# Mutating a nanobody against a DUF4307 domain-containing protein

The target was a DUF4307 domain-containing protein from Candidatus Phosphoribacter hodrii.

Target sequence: MSSQRPRITPGTGKWWALGIAFTLAFTGFASWKVLSVADQAIDVTLTAVSVVDDRTTVVTFDLHRPPAQAVVCTVQAQDQRKAVVGTVTVDLPPATERTTTHQVTVKTTTRAFTGLVHDCVRA

Starting nanobody, numbered sequentially along the chain: EVQLVESGGGLVQAGGSLRLSCAASGSIAGYRFVGWYRQAPGKQRVVVASISRAGALTYSNSVKGRFTISRDNAKNTVYLQMNSLKPEDTAVYYCWLYDYAGRNYWGQGTQVTVSS

A model of the two together, with the target as the first chain:
Amino acid sequence: MSSQRPRITPGTGKWWALGIAFTLAFTGFASWKVLSVADQAIDVTLTAVSVVDDRTTVVTFDLHRPPAQAVVCTVQAQDQRKAVVGTVTVDLPPATERTTTHQVTVKTTTRAFTGLVHDCVRA
Amino acid sequence: EVQLVESGGGLVQAGGSLRLSCAASGSIAGYRFVGWYRQAPGKQRVVVASISRAGALTYSNSVKGRFTISRDNAKNTVYLQMNSLKPEDTAVYYCWLYDYAGRNYWGQGTQVTVSS
């Protein structure tokens, strides 16, 4: 049985070195981007919506973000036709933990069907 | 300068309840955040709950579902209703105001001790 070994000819070392360097650079860059994005991510999880009356809806959500990061969120209430019947922009404080629970009251012009967190951005 | 006076602390059995009050010497309605921090022995001071100027409530995960923050702007008072207390909730609880200039204002603190 013959064994085959990878062939290395004069001049091929440059191509192997370029290939290794590119792979290391790409892997390092990709790893850094993934870690940077994960560390700076602002994630929102809607946990409850309570329609209190025809003019008031309470939206409860968890906010995951870097601990010292203040965040401004836009919270909306919608009717069954997905028309926005109320919106409020709220300032959320920096915290000592990455995940905090927030409860926001949305005043509405008519009875809402549901609520949501439209977006959250760094303050 | 605004002064903050906490009251309502004490000793309580695990599973019990306490209501903390914080009376401010001036209006609290214009502050960016009002709320409560706590500091257990040997630990750093950490957030418990807060209310934004627009009325948004914030809770730490360790107290969500058990503690309720509220305020009465007419009386310049902030409340913390603490239910289902655990020994881990033992700490000095501080009333806290945060203005739009980034300044913190603290009360003297009230001791809460939860025995098992």

All structures and binding effects described here were computed, not measured.

## p.Ser52Asp

Ser52, in the nanobody's CDR2, only grazed target Asp91. With aspartate there, the design ranked far lower than the start, and no reliable binding mode emerged. A negative charge so near the target's carboxylate was probably repelled.

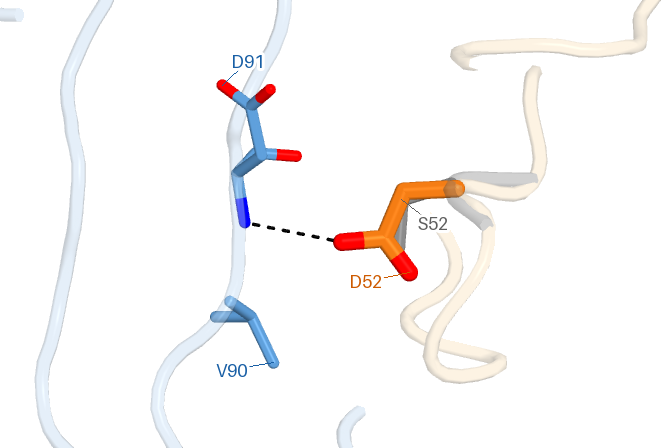
The p.Ser52Asp site, with the old side chain in gray, the new one in orange, and target Val90 and Asp91 in blue. Only one of the repeated predictions is pictured each time, with dashes for its possible hydrogen bonds; only those that persist from model to model count as bonds in the text.

## p.Phe33Tyr

In CDR1, Phe33 rested against target Asp91, Leu92 and Pro93. Changing it to tyrosine left predicted affinity about the same, so the starting design was kept.

Tyr33 held those contacts and added a hydrogen bond to Asp91, while binder Thr58 lost contact with target Pro93. The new bond may only have repaid the cost of taking a hydroxyl out of water.

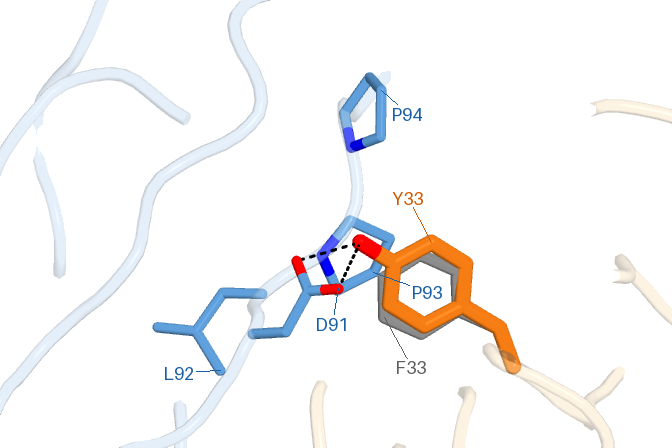
The p.Phe33Tyr mutation beside target Asp91, Leu92, Pro93 and Pro94.

## p.Tyr59Asn

Tyr59 in CDR2 shared a backbone-to-backbone hydrogen bond with target Thr101. The asparagine design ranked lower than the start. That bond survived, so the contacts did not explain the drop.

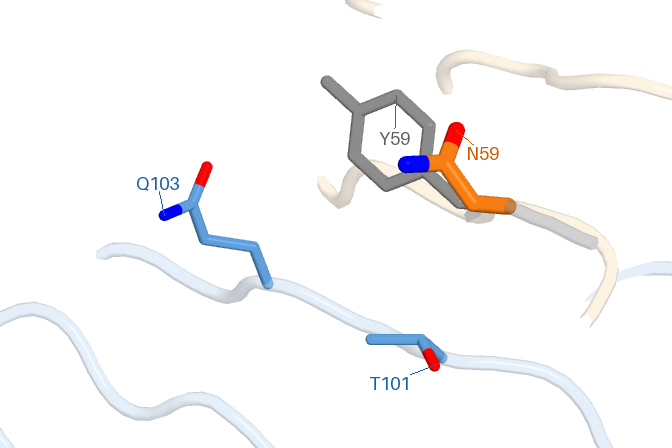
The p.Tyr59Asn mutation with target Thr101 and Gln103.

## p.Ala56Ile

The methyl group of CDR2's Ala56 lay against Val90, on a target strand. Isoleucine brought a far lower predicted affinity than the start, and the complex could not be modelled with confidence. Although isoleucine suits a valine neighbour chemically, it probably needed more room than the site offered.

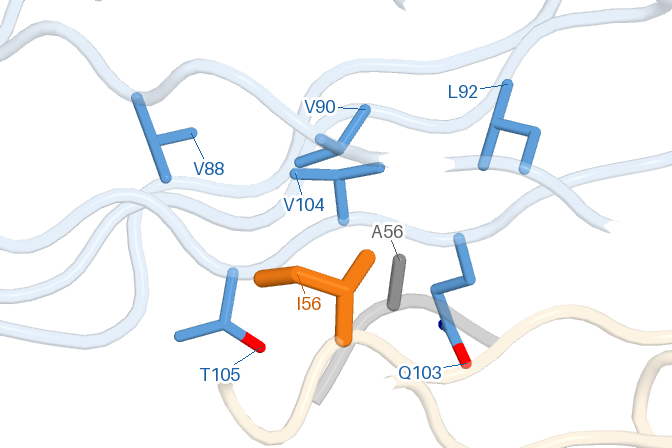
The p.Ala56Ile mutation among target Val88, Val90, Leu92 and Val104.

## p.Thr58His

Thr58 in CDR2 touched target Pro93 and His102 and hydrogen-bonded to the latter. Histidine in its place ranked far below the starting design. No dependable pose was found, perhaps because an imidazole ring could not fit where the small hydroxyl-bearing side chain had been.

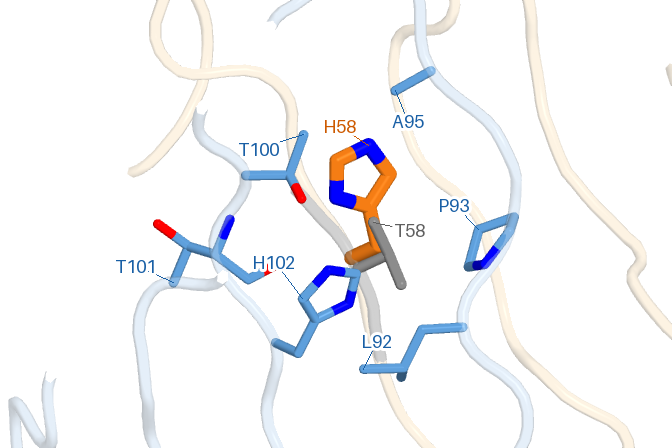
The p.Thr58His mutation near target Leu92, Pro93, Thr101 and His102.

## p.Thr58Trp

The same binder threonine, with its contacts to target Pro93 and His102, became tryptophan. Predicted affinity was far lower than for the start, and the binding mode was again uncertain. Two different rings faring so poorly suggested a size limit.

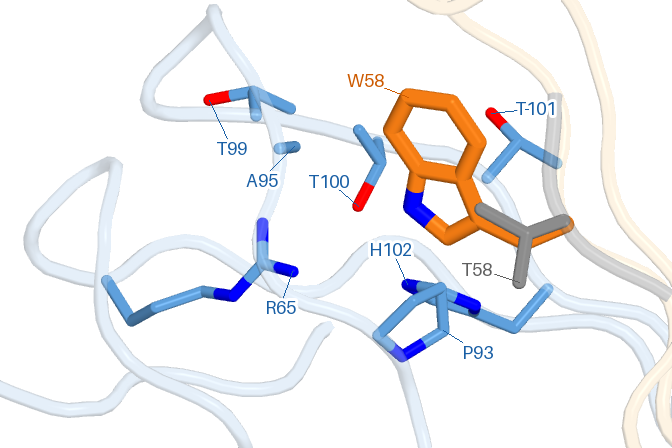
The p.Thr58Trp variant laid onto the earlier design's pose, with target Arg65, Pro93, Ala95 and His102.

## p.Phe33Trp

Binder Phe33, lying along target Asp91, Leu92 and Pro93, was replaced by tryptophan. This design ranked far higher than the start and became the best design so far.

Trp33 kept those neighbours, reached target Ala70 and Pro94, and hydrogen-bonded to the backbone of Asp91. Aromatic faces sit well against proline rings, and indole also carries an NH donor that phenylalanine lacks. Tyrosine had added a hydrogen bond to little effect, so the wider coverage, perhaps helped by bonding to the backbone, was the likely advantage.

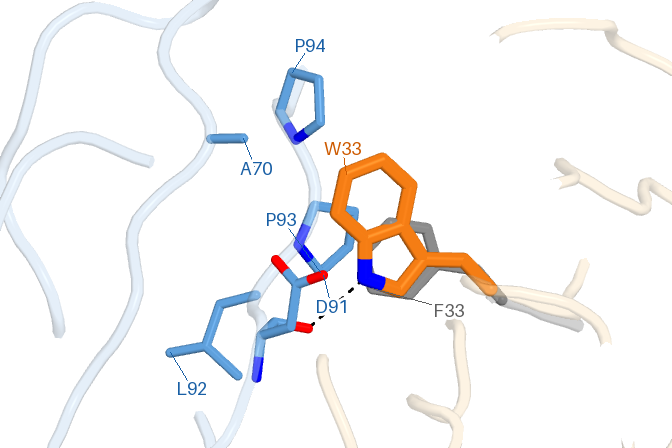
The p.Phe33Trp mutation with target Ala70 and Asp91 through Pro94.

## p.Arg32Asp

With Trp33 carried forward, its CDR1 neighbour Arg32 became aspartate. The arginine had leaned on target Asp91 and formed a salt bridge with it. The design ranked far lower than the best design so far and gave no convincing complex. Reversing the charge probably turned an attraction into a repulsion.

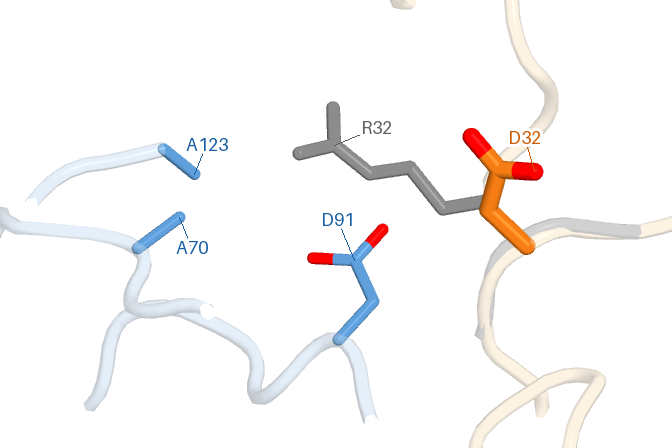
The p.Arg32Asp variant overlaid on the earlier design's pose, with target Ala70, Asp91 and Ala123.

## p.Ser52Thr

Threonine added a methyl group to binder Ser52, which had only brushed target Asp91. Predicted affinity was lower than for the Trp33 design.

Thr52 contacted target Leu92, while binder Thr58 lost touch with target Pro93. The branched side chain may have nudged CDR2 out of its preferred fit, costing more than the new contact was worth.

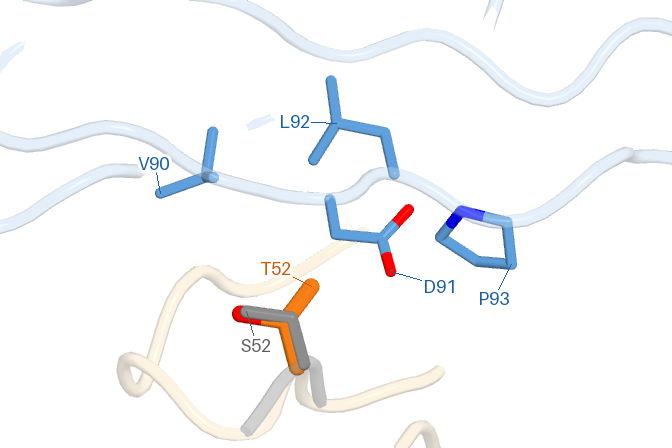
The p.Ser52Thr mutation alongside target Val90 through Pro93.

## p.Leu57Val

Leu57 in CDR2 lay against target Gln103, and their backbones shared a hydrogen bond. Shortened to valine, it gave a design that ranked below the best design so far.

The backbone bond remained, but the packing against Gln103 disappeared, as did the contact between binder Thr58 and target Pro93. Valine was probably too short to cover the glutamine.

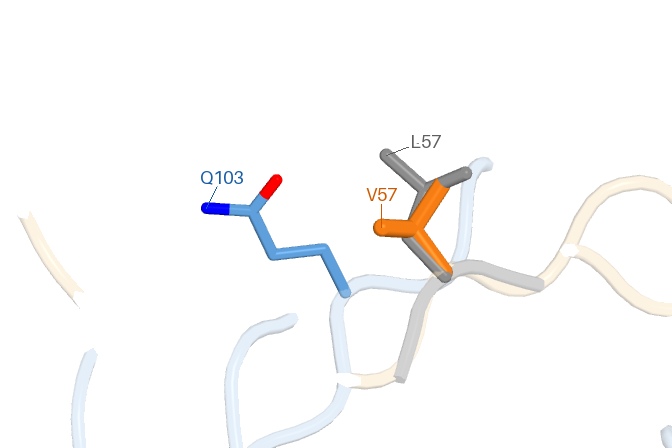
The p.Leu57Val mutation next to target Gln103.

## p.Tyr59Val

Binder Tyr59, joined through its backbone to target Thr101, was changed to valine. The result was a lower predicted affinity than for the Trp33 design.

As with asparagine, the hydrogen bond persisted and the contacts offered no explanation. Tyrosine might help support the nanobody's own local structure.

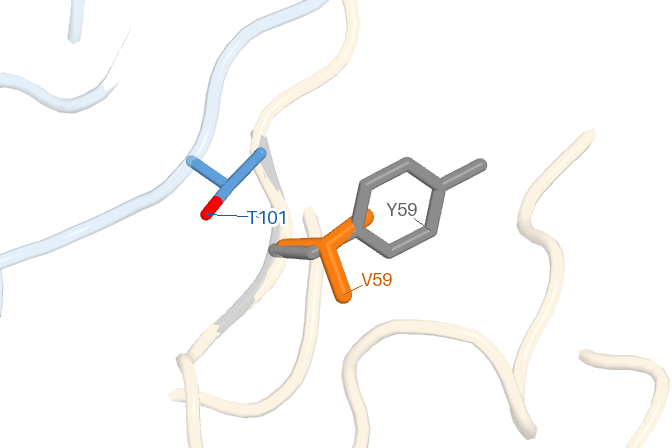
The p.Tyr59Val mutation opposite target Thr101.

## p.Thr58Ser

Serine removed a methyl group from binder Thr58, which had touched target Pro93 and His102 and hydrogen-bonded to the histidine. The design ranked higher than the best design so far, and Ser58 was carried forward with Trp33.

Ser58 kept both the contact and the hydrogen bond with His102 but no longer touched Pro93. Taken with the histidine and tryptophan results, this suggested a tight site where a hydroxyl was useful and extra bulk was costly. It also made the lost Pro93 contact a doubtful explanation for earlier drops.

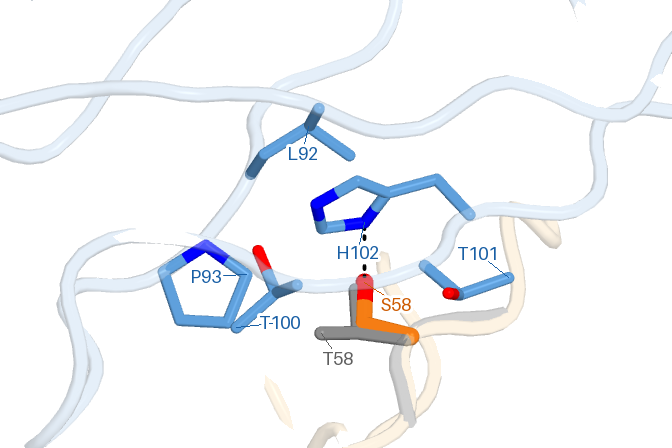
The p.Thr58Ser mutation with target Leu92, Pro93, Thr101 and His102.

## p.Ser52Pro

Binder Ser52, now in slight contact with target Val90 and Asp91, became proline. Predicted affinity fell far below that of the Trp33/Ser58 design, with no trustworthy pose.

Proline removes a backbone NH and restricts the chain's angles, which may have distorted CDR2. With aspartate and threonine also ranking lower, serine seemed to matter more for local fit than for direct contact.

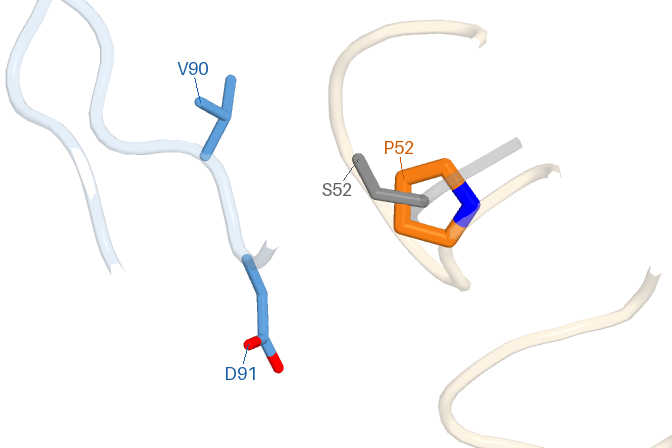
The p.Ser52Pro mutation near target Val90 and Asp91.

## p.Ala54Gln

Ala54 in CDR2 only skimmed target Val88, Thr89 and Val90. With glutamine there, predicted affinity was higher than for the Trp33/Ser58 design, making this the best design so far.

Gln54 settled against Val90 and hydrogen-bonded to the backbone of target Asp91. Binder Ser58 lost its packing against target His102 but kept the hydrogen bond. Glutamine's length probably let its amide reach a strand backbone that alanine could not engage.

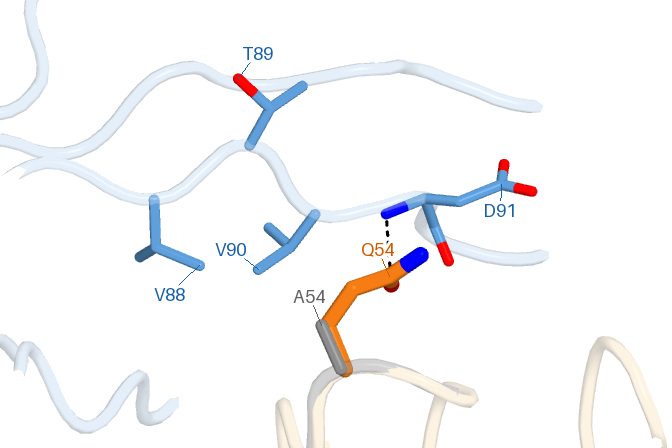
The p.Ala54Gln mutation along target Val88 through Asp91.

## p.Ala56Phe

In the design carrying Gln54, phenylalanine replaced binder Ala56, a neighbour of target Val90. It ranked far lower, and the nanobody could not be placed reliably. As with isoleucine, crowding against the target's strands was the likely cause.

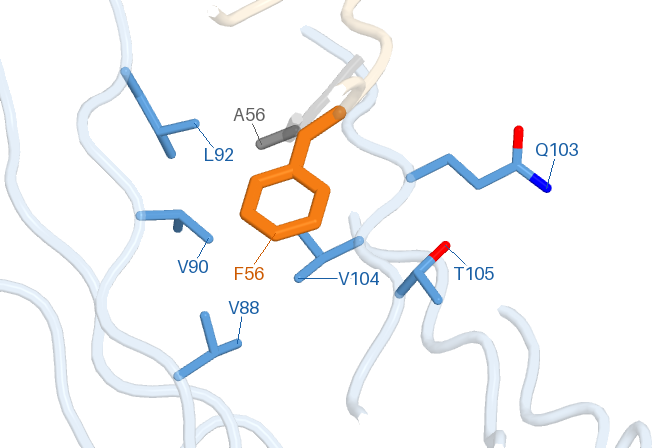
The p.Ala56Phe mutation among target Val88, Val90, Leu92 and Val104.

## p.Tyr59Asp

Aspartate took the place of binder Tyr59, the backbone partner of target Thr101. Against the best design so far, this one ranked lower.

The backbone bond was once more intact. Polar, hydrophobic and charged replacements had all fallen short, hinting at a role for the tyrosine side chain that the contacts did not reveal.

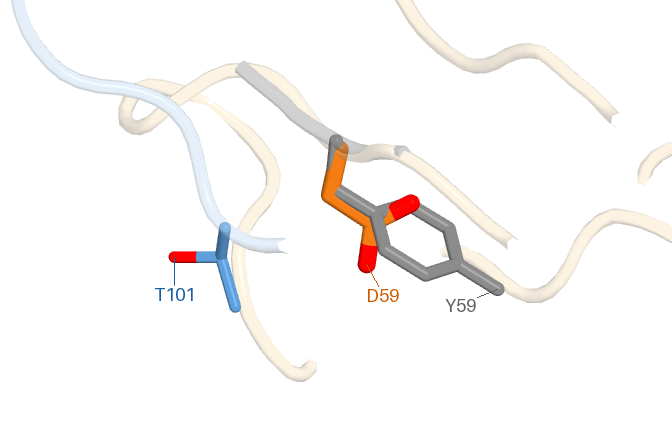
The p.Tyr59Asp mutation beside target Thr101.

## p.Ser50Lys

Ser50 in CDR2 made only glancing contact with target Pro93. The lysine design had a far lower predicted affinity than the best design so far and yielded no credible binding mode. A long, charged side chain was probably hard to accommodate against this largely nonpolar stretch of the target.

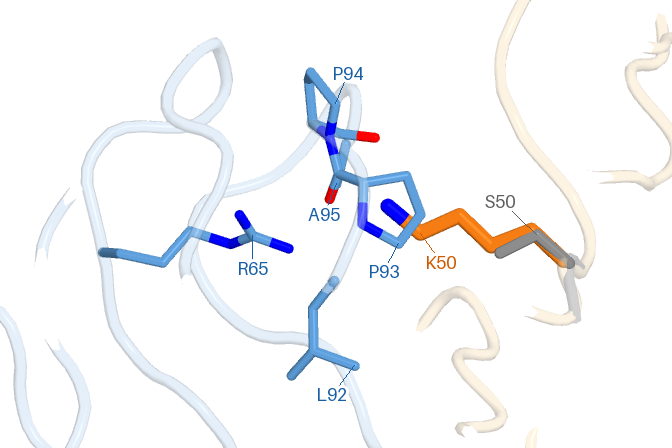
The p.Ser50Lys variant placed on the earlier design's pose, with target Arg65 and Leu92 through Ala95.

## The final design: p.Phe33Trp/p.Ala54Gln/p.Thr58Ser

The best design overall combined these three mutations. It ranked far higher than the start, and its interface was predicted with confidence.

Final sequence: EVQLVESGGGLVQAGGSLRLSCAASGSIAGYRWVGWYRQAPGKQRVVVASISRQGALSYSNSVKGRFTISRDNAKNTVYLQMNSLKPEDTAVYYCWLYDYAGRNYWGQGTQVTVSS

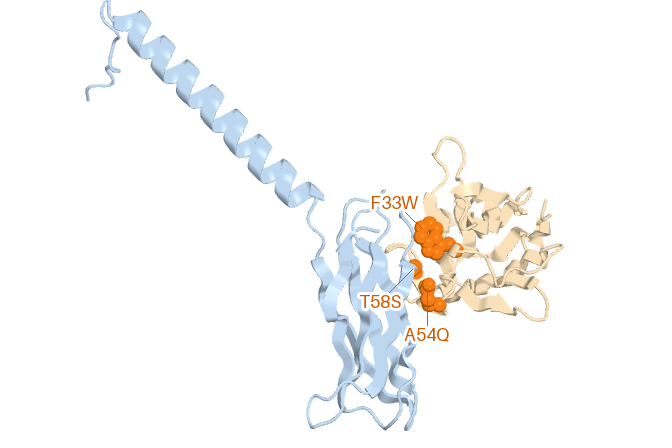
The whole final complex, with the target in pale blue, the nanobody in pale orange, and the side chains changed by p.Phe33Trp/p.Ala54Gln/p.Thr58Ser as orange spheres.

## What this target wants from a binder

The predictions favored a binder centred on the target's Val90 to Pro94 stretch. That meant arginine at binder position 32 to pair with Asp91, tryptophan at 33 to cover the prolines and bond to the Asp91 backbone, and glutamine at 54 to reach the same residue's backbone.

Along the target's Thr101 to Gln103 strand, they favored backbone pairing through binder Leu57 and Tyr59, both preferred to the smaller replacements tried, with a compact serine at 58 bonding to target His102. Framework residues completed the modelled interface, though none was varied: Val46, Val47 and Asn61 met the target's Ala95 to Glu97 loop, and Lys64 formed a salt bridge with target Asp62.

The predictions disfavored negative charge at binder positions 32 and 52, added bulk at 56 and 58, lysine at 50, and threonine or proline at 52. Larger side chains paid off at 33 and 54, while 50, 52, 56 and 58 did best when small.